Engineer: The target is a DUF3489 domain-containing protein from Phenylobacterium sp.: MPNTPEAKARARKPRAANPAPAPAIEIPKGKLGQLVTLMARPQGATLTEMMTASGWQAHSVRGVIAGAVKRKLGLEVVSLKTDGARTYRISAPAAS

The starting binder is an antibody Fv: VH: QITLKESGPTLVKPTQTLTLTCTFSGFSLTNDAEAVSWIRQPPGKALEWLASIDDEDVKYYNPSLKSRLTVTKDTSKNQVVLTMTNMDPVDTATYYCARREGGTTDYWGQGTLVTVSS VL: DIQMTQSPSSLSTSVGDRVTITCRASQDVEFLLAWYQQKPGKAPKLLIYDADVLQSGVASRFSGSGSGTDFTFTISSLQPEDVATYFCQQTLNDPLTFGQGTKLEIK

In silico complex, binder last:
């Protein structure tokens, strides 16, 4: 039973203090694994960082996050848009 | 319920500009990873992706047709507009608009057949 | 452009049979591949995305597998309502390209 609030909550502002430790997750191989690794960092990852790491176009990276990361891997991803730049971060497994 | 519907002329003459409007409901093209795509299918032939426009107003075009295509949106009206210049009989096709969400094209309009002939 | 080649181009089989359709990409598309069903006069319907993930509301007899360049779509037990044309699509790079389709009929 997930006791975590459903992720319709608006993305929270980044904390001014130290970021929370990244959740422990199993890292897939290949490009998907590279994206998961970047998003698992406490600060998360920007779209541009993930495009550079994967070699994928923006809509492919965004599609993988909304699709495979959430649905195949069961990971919860939150995003925050600040000054026109969006950052994606893995917050906790959706249900494992 | 998510729906999309294409509207515009069904008959155009060669060299004319085609303008098609996609009117959609049940989503507002404001959520992360949402886009509307235009895809066409000539009679009896494969689907061909034409263009997409996403929630952040980023536009994507099929490179072979990019010089002829413009896609725009009006989020307040839930509309996306495709313009295709210099129409030719080989452009005769059913034109679909469709929602792309999370990298997948999950809802399609019914399509509109556009015939290009003199 | 990434070319998507489907095999076979048409298939006729019996209700209850297992159906297998393949899709080959001209370049590595990882797992970024979708399968659609299109009935005559209708828009395509998404069945499978990301190679092997079943779309919500789609019957469990449909499945997908593969990665890289070689992908397989399977209907475990063909039903009369499955008569349609089936298409794959790579979603890695623009232009987002479709296979030419496989027309499935019942004997």
């Amino acid at each position: 039973m997930p006791n975590t609030p459903e992720a319709k909550a608006r993305a929270r502002k980044p904390r001014a203090a130290n970021p929370a430790p990244a959740p422990a997750i199993e890292i897939p191989k290949g490009k998907l694994g590279q994206l998961v690794t970047l998003m698992a960092r406490p600060q998360g990852a920007t779209l541009t960082e993930m495009m550079t790491a994967s070699g994928w176009q923006a809509h492919s990276v965004r599609g993988v996050i909304a699709g495979a990361v959430k649905r195949k891997l069961g990971l919860e991803v939150v995003s925050l848009k600040t000054d026109g730049a969006r950052t994606y971060r893995i917050s906790a497994p959706a249900a494992s | 319920q998510i729906t999309l519907k294409e509207s515009g002329p069904t008959l155009v003459k060669p060299t004319q500009t085609l303008t098609l409007t996609c009117t959609f409901s049940g989503f507002s093209l404001t959520n992360d990873a949402e886009a509307v795509s235009w895809i066409r299918q000539p009679p009896g032939k494969a689907l061909e992706w034409l263009a997409s426009i996403d929630d952040e107003d980023v536009k994507y075009y099929n490179p072979s047709l990019k010089s002829r295509l413009t896609v725009t949106k009006d989020t307040s009206k839930n509309q996306v507009v495709l313009t295709m210049t210099n129409m030719d009989p080989v452009d005769t096709a059913t034109y679909y608009c469709a929602r792309r969400e999370g990298g997948t094209t999950d809802y399609w309009g019914q399509g509109t057949l556009v015939t290009v002939s003199s | 452009d990434i070319q998507m080649t489907q095999s076979p181009s048409s298939l006729s089989t019996s209700v209850g049979d297992r159906v297998t359709i393949t899709c080959r990409a001209s370049q590595d598309v990882e797992f970024l591949l979708a399968w659609y069903q299109q009935k005559p006069g209708k828009a395509p319907k998404l069945l499978i995305y990301d190679a092997d993930v079943l779309q919500s509301g789609v019957a469990s007899r449909f499945s997908g597998s593969g990665s890289g360049t070689d992908f397989t779509f399977t209907i475990s037990s063909l039903q009369p309502e499955d008569v349609a044309t089936y298409f794959c699509q790579q979603t890695l790079n623009d232009p987002l390209t479709f296979g030419q389709g496989t027309k499935l009929e019942i004997k």

Where do they meet?

Analyst: Mostly on the target's helices. The heavy chain faces His59, Arg62 and Arg71, while the light chain covers Trp56, Ser60 and Val64 and reaches Lys72. Every complex here is a model, and every outcome is predicted rather than measured. Binder residues carry H: or L: for heavy or light, target residues have no prefix, and numbering is sequential along each chain.

Engineer: The first step is H:G102L with L:F31Y. H:Gly102 grazes Gly63, Ala66 and Gly67, and L:Phe31 rests on Leu32 and Ala68. What happens?

Analyst: Computed binding goes down sharply, and the starting design remains the current lead. No reliable pose emerges. Leucine may be too large so near the helix, though the tyrosine could also be responsible.

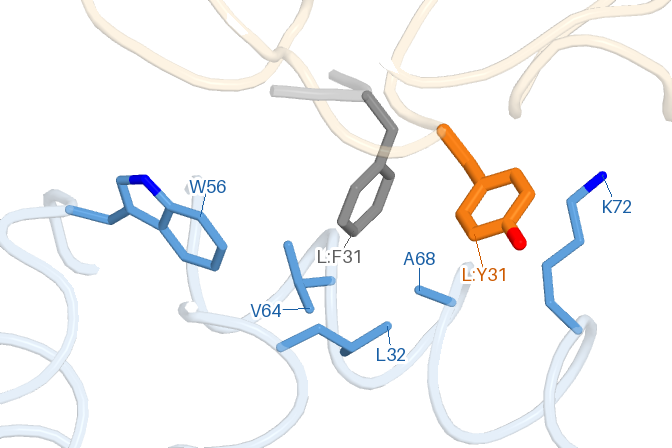
L:F31Y near target Leu32, Val64 and Ala68, with the old side chain gray, the new one orange and target residues blue. These views use one predicted model apiece and draw its polar contacts as dashes; the description keeps to bonds found in a majority of the models.

Engineer: What about H:G103Y with L:E30D? H:Gly103 just brushes Gly63, and L:Glu30 lies against Lys31 and Trp56.

Analyst: Predicted affinity is about the same, so neither is kept. The tyrosine covers Gly63 and Val64, but the shorter aspartate loses Lys31, and H:Asp32 loses its hydrogen bond to Tyr88. Gains and losses may cancel.

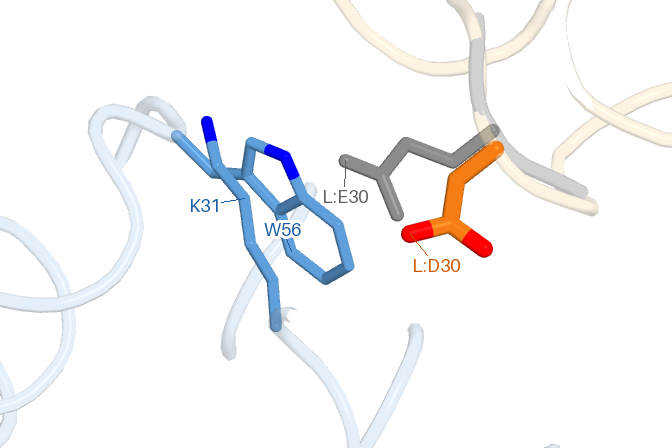
L:E30D beside target Lys31 and Trp56.

Engineer: Now L:E30D comes with H:R100E. H:Arg100 leans on His59 and hydrogen-bonds to it.

Analyst: The calculation strongly disfavors this pair and cannot place the binder with confidence. Since L:E30D is tolerated in the previous step, the charge reversal is the likelier cause, perhaps by disrupting the hold on His59.

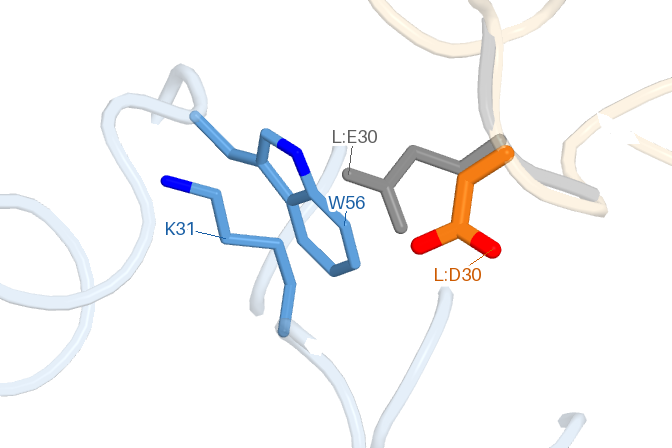
L:E30D near target Lys31 and Trp56, with the variant overlaid on the earlier design's pose.

Engineer: And H:D54T with H:Y60R? H:Asp54 forms a salt bridge with Arg62, and H:Tyr60 sits against His59.

Analyst: That is a far poorer predicted binder, with no dependable pose. Removing an acid and adding a base may suit this positively charged surface badly, and the ring against His59 goes too.

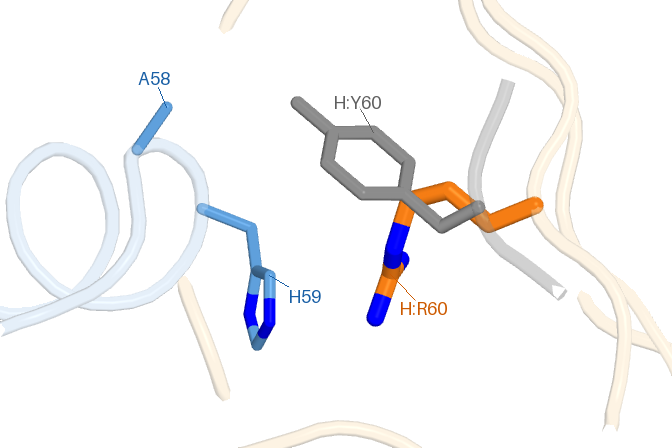
H:Y60R beside target Ala58 and His59.

Engineer: Next are H:G102A and H:G103T, at the glycines that skim the helix around Gly63.

Analyst: Predicted affinity increases, and this becomes the current lead. H:Ala102 settles against Gly63 and Ala66, and H:Thr103 against Gly63 and Val64. L:Asn93 gains a hydrogen bond to the Gln57 backbone, while some contacts with Arg62, Arg71 and Tyr88 lapse. Glycine and alanine leave this helix face shallow, so modest side chains plausibly fill the gap, though neither mutation can be credited alone.

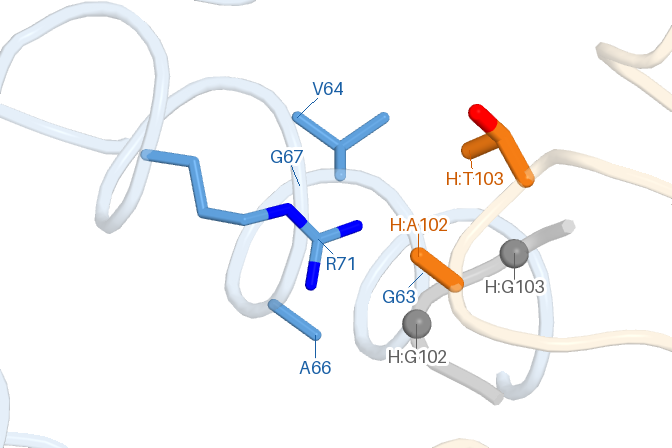
H:G102A and H:G103T facing target Gly63, Val64, Ala66 and Gly67.

Engineer: On that lead, what do H:D32E and H:E56N do? Both original acids pair with Arg62, and H:Glu56 also with Arg86.

Analyst: Computed binding goes down. Both new side chains only graze Arg62, and L:Asn93 loses its bond to Gln57. Giving up salt bridges with nothing in return probably accounts for it.

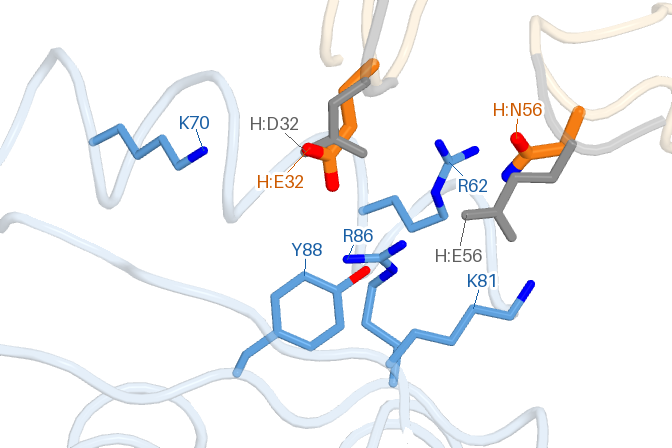
H:D32E and H:E56N near target Arg62, Arg86 and Tyr88.

Engineer: How about L:E30D with L:V53D? L:Glu30 touches Trp56 and Lys31, bonding to the latter's backbone, while L:Val53 now has no consistent partner.

Analyst: The prediction hardly moves, and the lead stands. L:Asp53 makes a salt bridge with Lys72, but L:Asp30 lets go of Lys31, possibly an even trade.

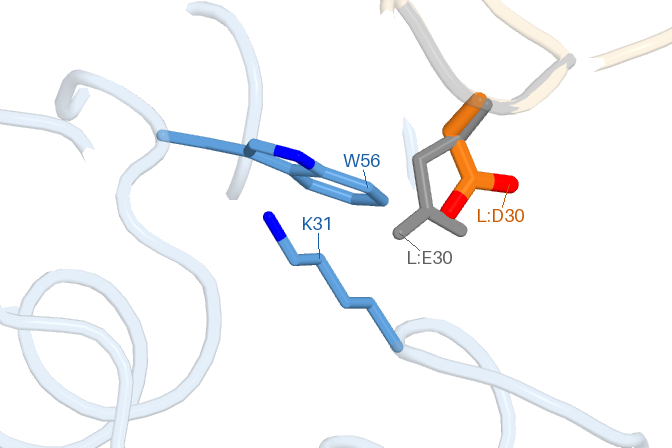
L:E30D near target Lys31 and Trp56, with the earlier binder overlaid on the new pose.

Engineer: Then comes H:Y60R with L:L92D. H:Tyr60 contacts His59, and L:Leu92 lies on Trp56 with its backbone hydrogen-bonded to Ser60.

Analyst: Predicted affinity decreases steeply, and the pose is uncertain. Both steps containing H:Y60R fare badly, although putting a charge against the nonpolar face of Trp56 may carry its own cost.

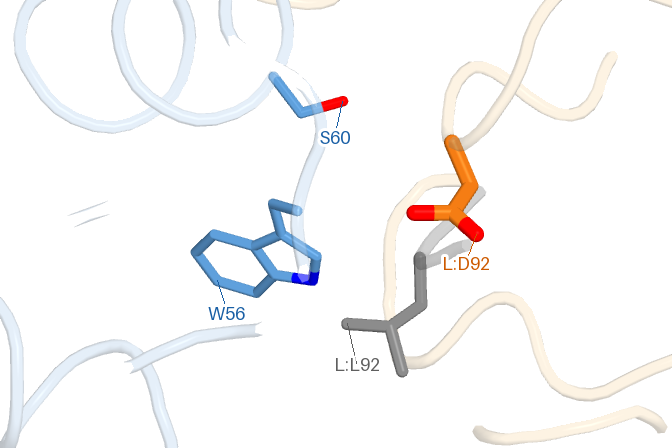
L:L92D beside target Trp56 and Ser60.

Engineer: What if H:Y60E replaces that ring on His59, while H:D55S replaces an acid paired with Arg62?

Analyst: The pair is disfavored by the calculation. The glutamate still reaches His59, but the serine makes no lasting contact. Either the missing salt bridge or the missing aromatic surface could explain it.

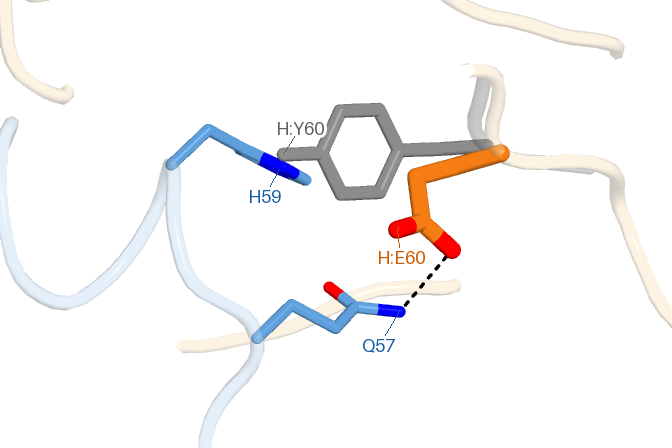
H:Y60E near target Gln57 and His59, with the earlier binder overlaid on the new pose.

Engineer: Next is H:D54Y with L:D94M. H:Asp54 pairs with Arg62, and L:Asp94 touches Gln57 and hydrogen-bonds to His59.

Analyst: Computed binding goes up markedly, so both mutations join H:G102A and H:G103T in the current lead. Tyrosine and methionine each press against His59, and L:Met94 keeps a backbone hydrogen bond to Gln57. H:Asp32 now packs against Arg62, but the salt bridges to that arginine from H:54, H:55 and H:56 are gone. Enclosing His59 in larger, less polar side chains seems to outweigh them, though each mutation's share is unknown.

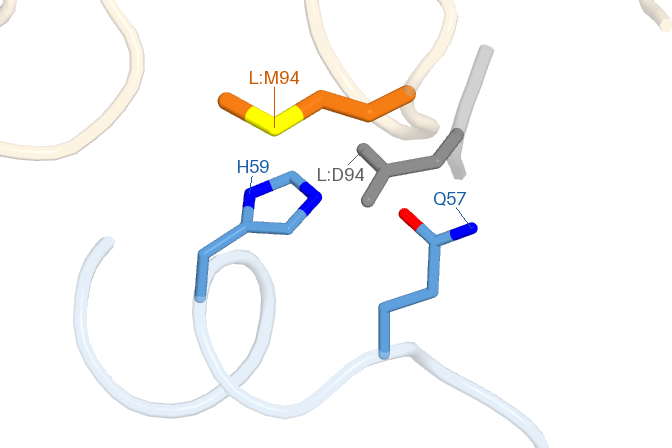
L:D94M beside target Gln57 and His59.

Engineer: From there, what about H:D32E with L:V53D? H:Asp32 touches Arg62 and hydrogen-bonds to Tyr88, and L:Val53 has no regular contact.

Analyst: Predicted affinity holds level, so neither is carried forward. H:Glu32 keeps Tyr88 and adds a salt bridge to Arg62, while L:Asp52 and L:Asp53 both pair with Lys72. The contacts do not explain why no gain follows.

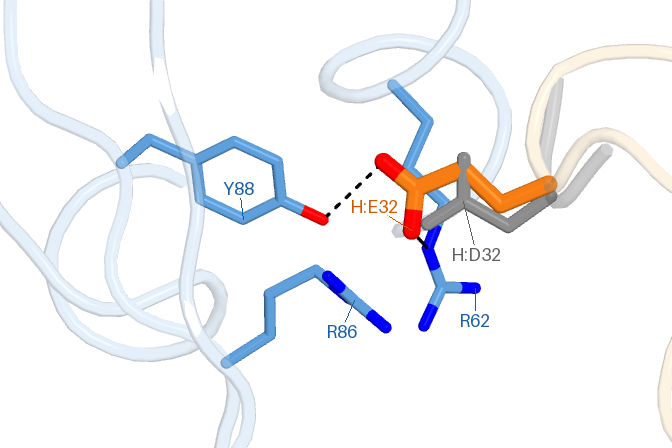
H:D32E near target Arg62, Arg86 and Tyr88.

Engineer: And H:E56I with H:A102H? H:Glu56 no longer engages the target, and H:Ala102 sits on Gly63 and Ala66.

Analyst: This is a much poorer predicted binder. The isoleucine finds no stable partner. The histidine extends to Gly67, and H:Glu101 loses its salt bridge with Arg71, which contacts L:Tyr49 instead. Bulk at H:102 probably disturbs the neighboring charge pair.

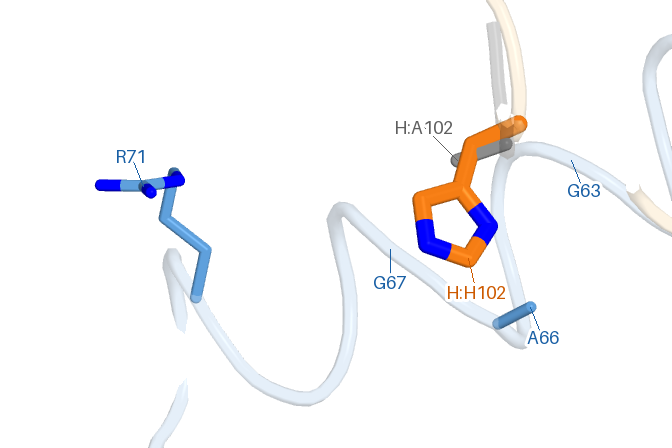
H:A102H facing target Gly63, Ala66, Gly67 and Arg71.

Engineer: Now take H:Y60F with L:L92V. In this lead H:Tyr60 both touches His59 and hydrogen-bonds to its backbone, and L:Leu92 still meets Trp56 and Ser60.

Analyst: Computed binding goes far down, leaving no trustworthy pose. Phenylalanine lacks the hydroxyl for that hydrogen bond, and valine may be too short to cover Trp56. Either could matter, however conservative they look.

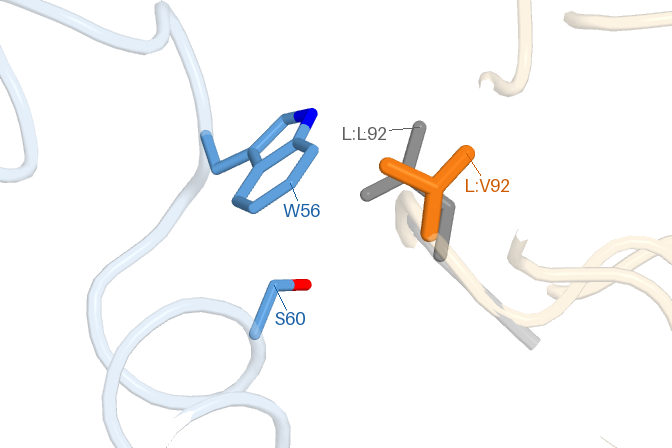
L:L92V beside target Trp56 and Ser60.

Engineer: What comes of H:Y54S with H:E56Q? H:Tyr54 lies against His59, and H:Glu56 has no settled contact.

Analyst: Predicted affinity decreases. The serine falls short of His59, while the glutamine gains a hydrogen bond to Arg62. That suggests a ring at H:54 is worth more than the added polar contact.

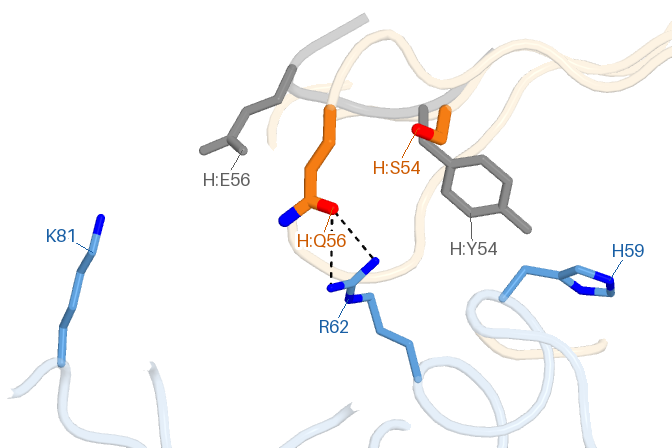
H:E56Q and H:Y54S near target His59, Arg62 and Lys81.

Engineer: Suppose H:Y60F, at the tyrosine bonded to His59, comes with H:E101A, at the acid paired with Arg71.

Analyst: The calculation heavily disfavors it. Phenylalanine stays against His59 but makes no hydrogen bond, and alanine loses Arg71. At least one of those polar links appears important, but this step cannot separate them.

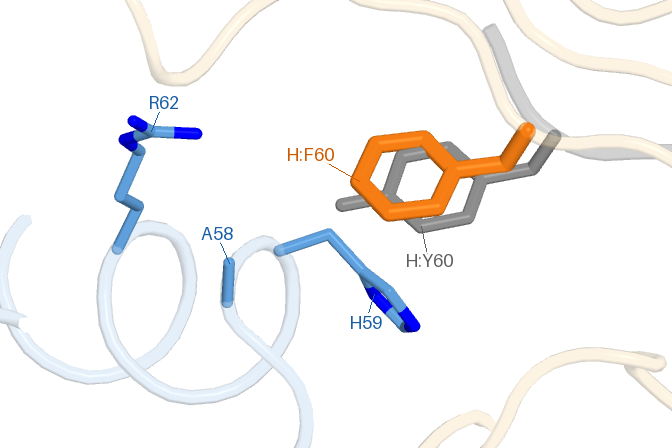
H:Y60F beside target Ala58, His59 and Arg62.

Engineer: How do H:Y54F and L:M94F fare? Both existing side chains rest on His59.

Analyst: Computed binding is essentially unchanged, and the lead stays. Both phenylalanines contact His59, and L:Phe94 also lies along Gln57. His59 gains contact with H:Val58 and trades a hydrogen bond with H:Arg100 for one with H:Tyr60. The hydroxyl at H:54 looks dispensable, which fits a packing role.

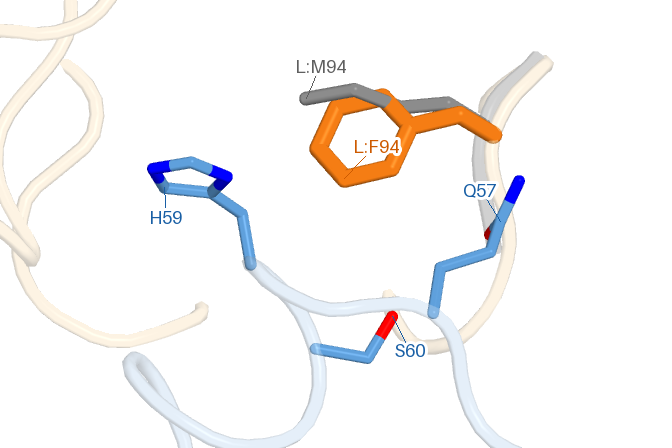
L:M94F near target Gln57, His59 and Ser60.

Engineer: And H:A102R with L:N93P? H:Ala102 meets Gly63 and Ala66, and L:Asn93 touches Gln57.

Analyst: Predicted affinity decreases greatly, and no convincing pose is found. Arginine probably crowds the helix, in line with the leucine and histidine steps, though proline could also distort the light-chain loop.

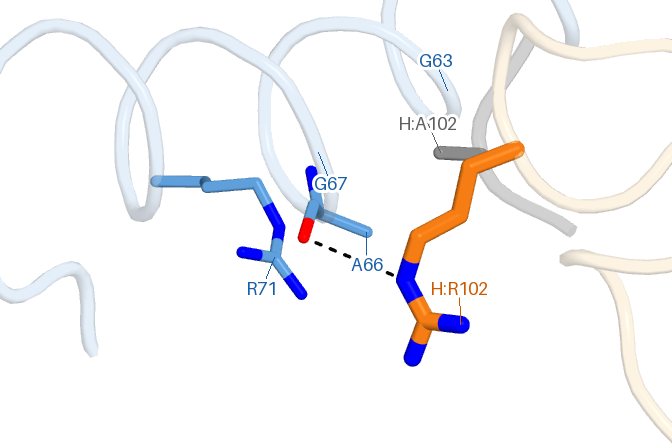
H:A102R facing target Gly63, Ala66, Gly67 and Arg71.

Engineer: Which design is best overall?

Analyst: The one carrying H:D54Y, H:G102A, H:G103T and L:D94M. It is a far better predicted binder than the start, with a confidently modeled interface: VH: QITLKESGPTLVKPTQTLTLTCTFSGFSLTNDAEAVSWIRQPPGKALEWLASIYDEDVKYYNPSLKSRLTVTKDTSKNQVVLTMTNMDPVDTATYYCARREATTTDYWGQGTLVTVSS VL: DIQMTQSPSSLSTSVGDRVTITCRASQDVEFLLAWYQQKPGKAPKLLIYDADVLQSGVASRFSGSGSGTDFTFTISSLQPEDVATYFCQQTLNMPLTFGQGTKLEIK

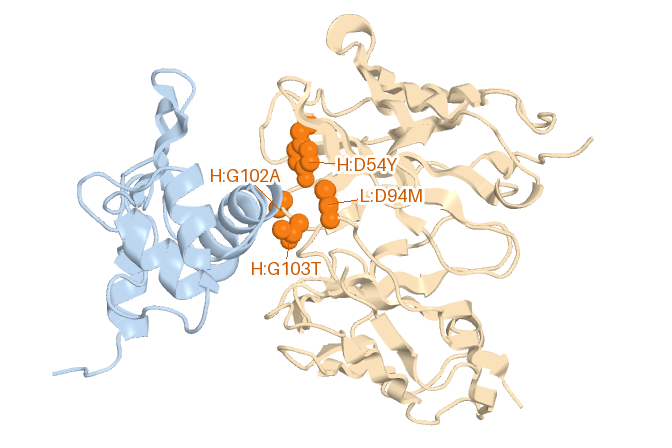
The whole final complex, with the target pale blue, the binder pale orange and side chains that differ from the start as orange spheres.

Engineer: So what does this target want from a binder?

Analyst: The mutations all come in pairs, so single-position preferences are inferences. The predictions favor surrounding His59 with an aromatic ring at H:54 and methionine or phenylalanine at L:94, while keeping H:Tyr60 and H:Arg100. Against the helix at Gly63 they favor alanine at H:102 and threonine at H:103, where there seems to be more room. They also favor retaining H:Glu101 opposite Arg71 and L:Leu92 on Trp56, beside the nonpolar contacts of L:Phe31 and L:Leu32.

They disfavor designs that put bulk at H:102, replace H:Tyr60, reverse the charge at H:100, or shorten or charge L:92. Extra salt bridges to Lys72 or Arg62 bring no clear predicted gain, and existing ones to Arg62 appear worth giving up only in exchange for closer packing around His59.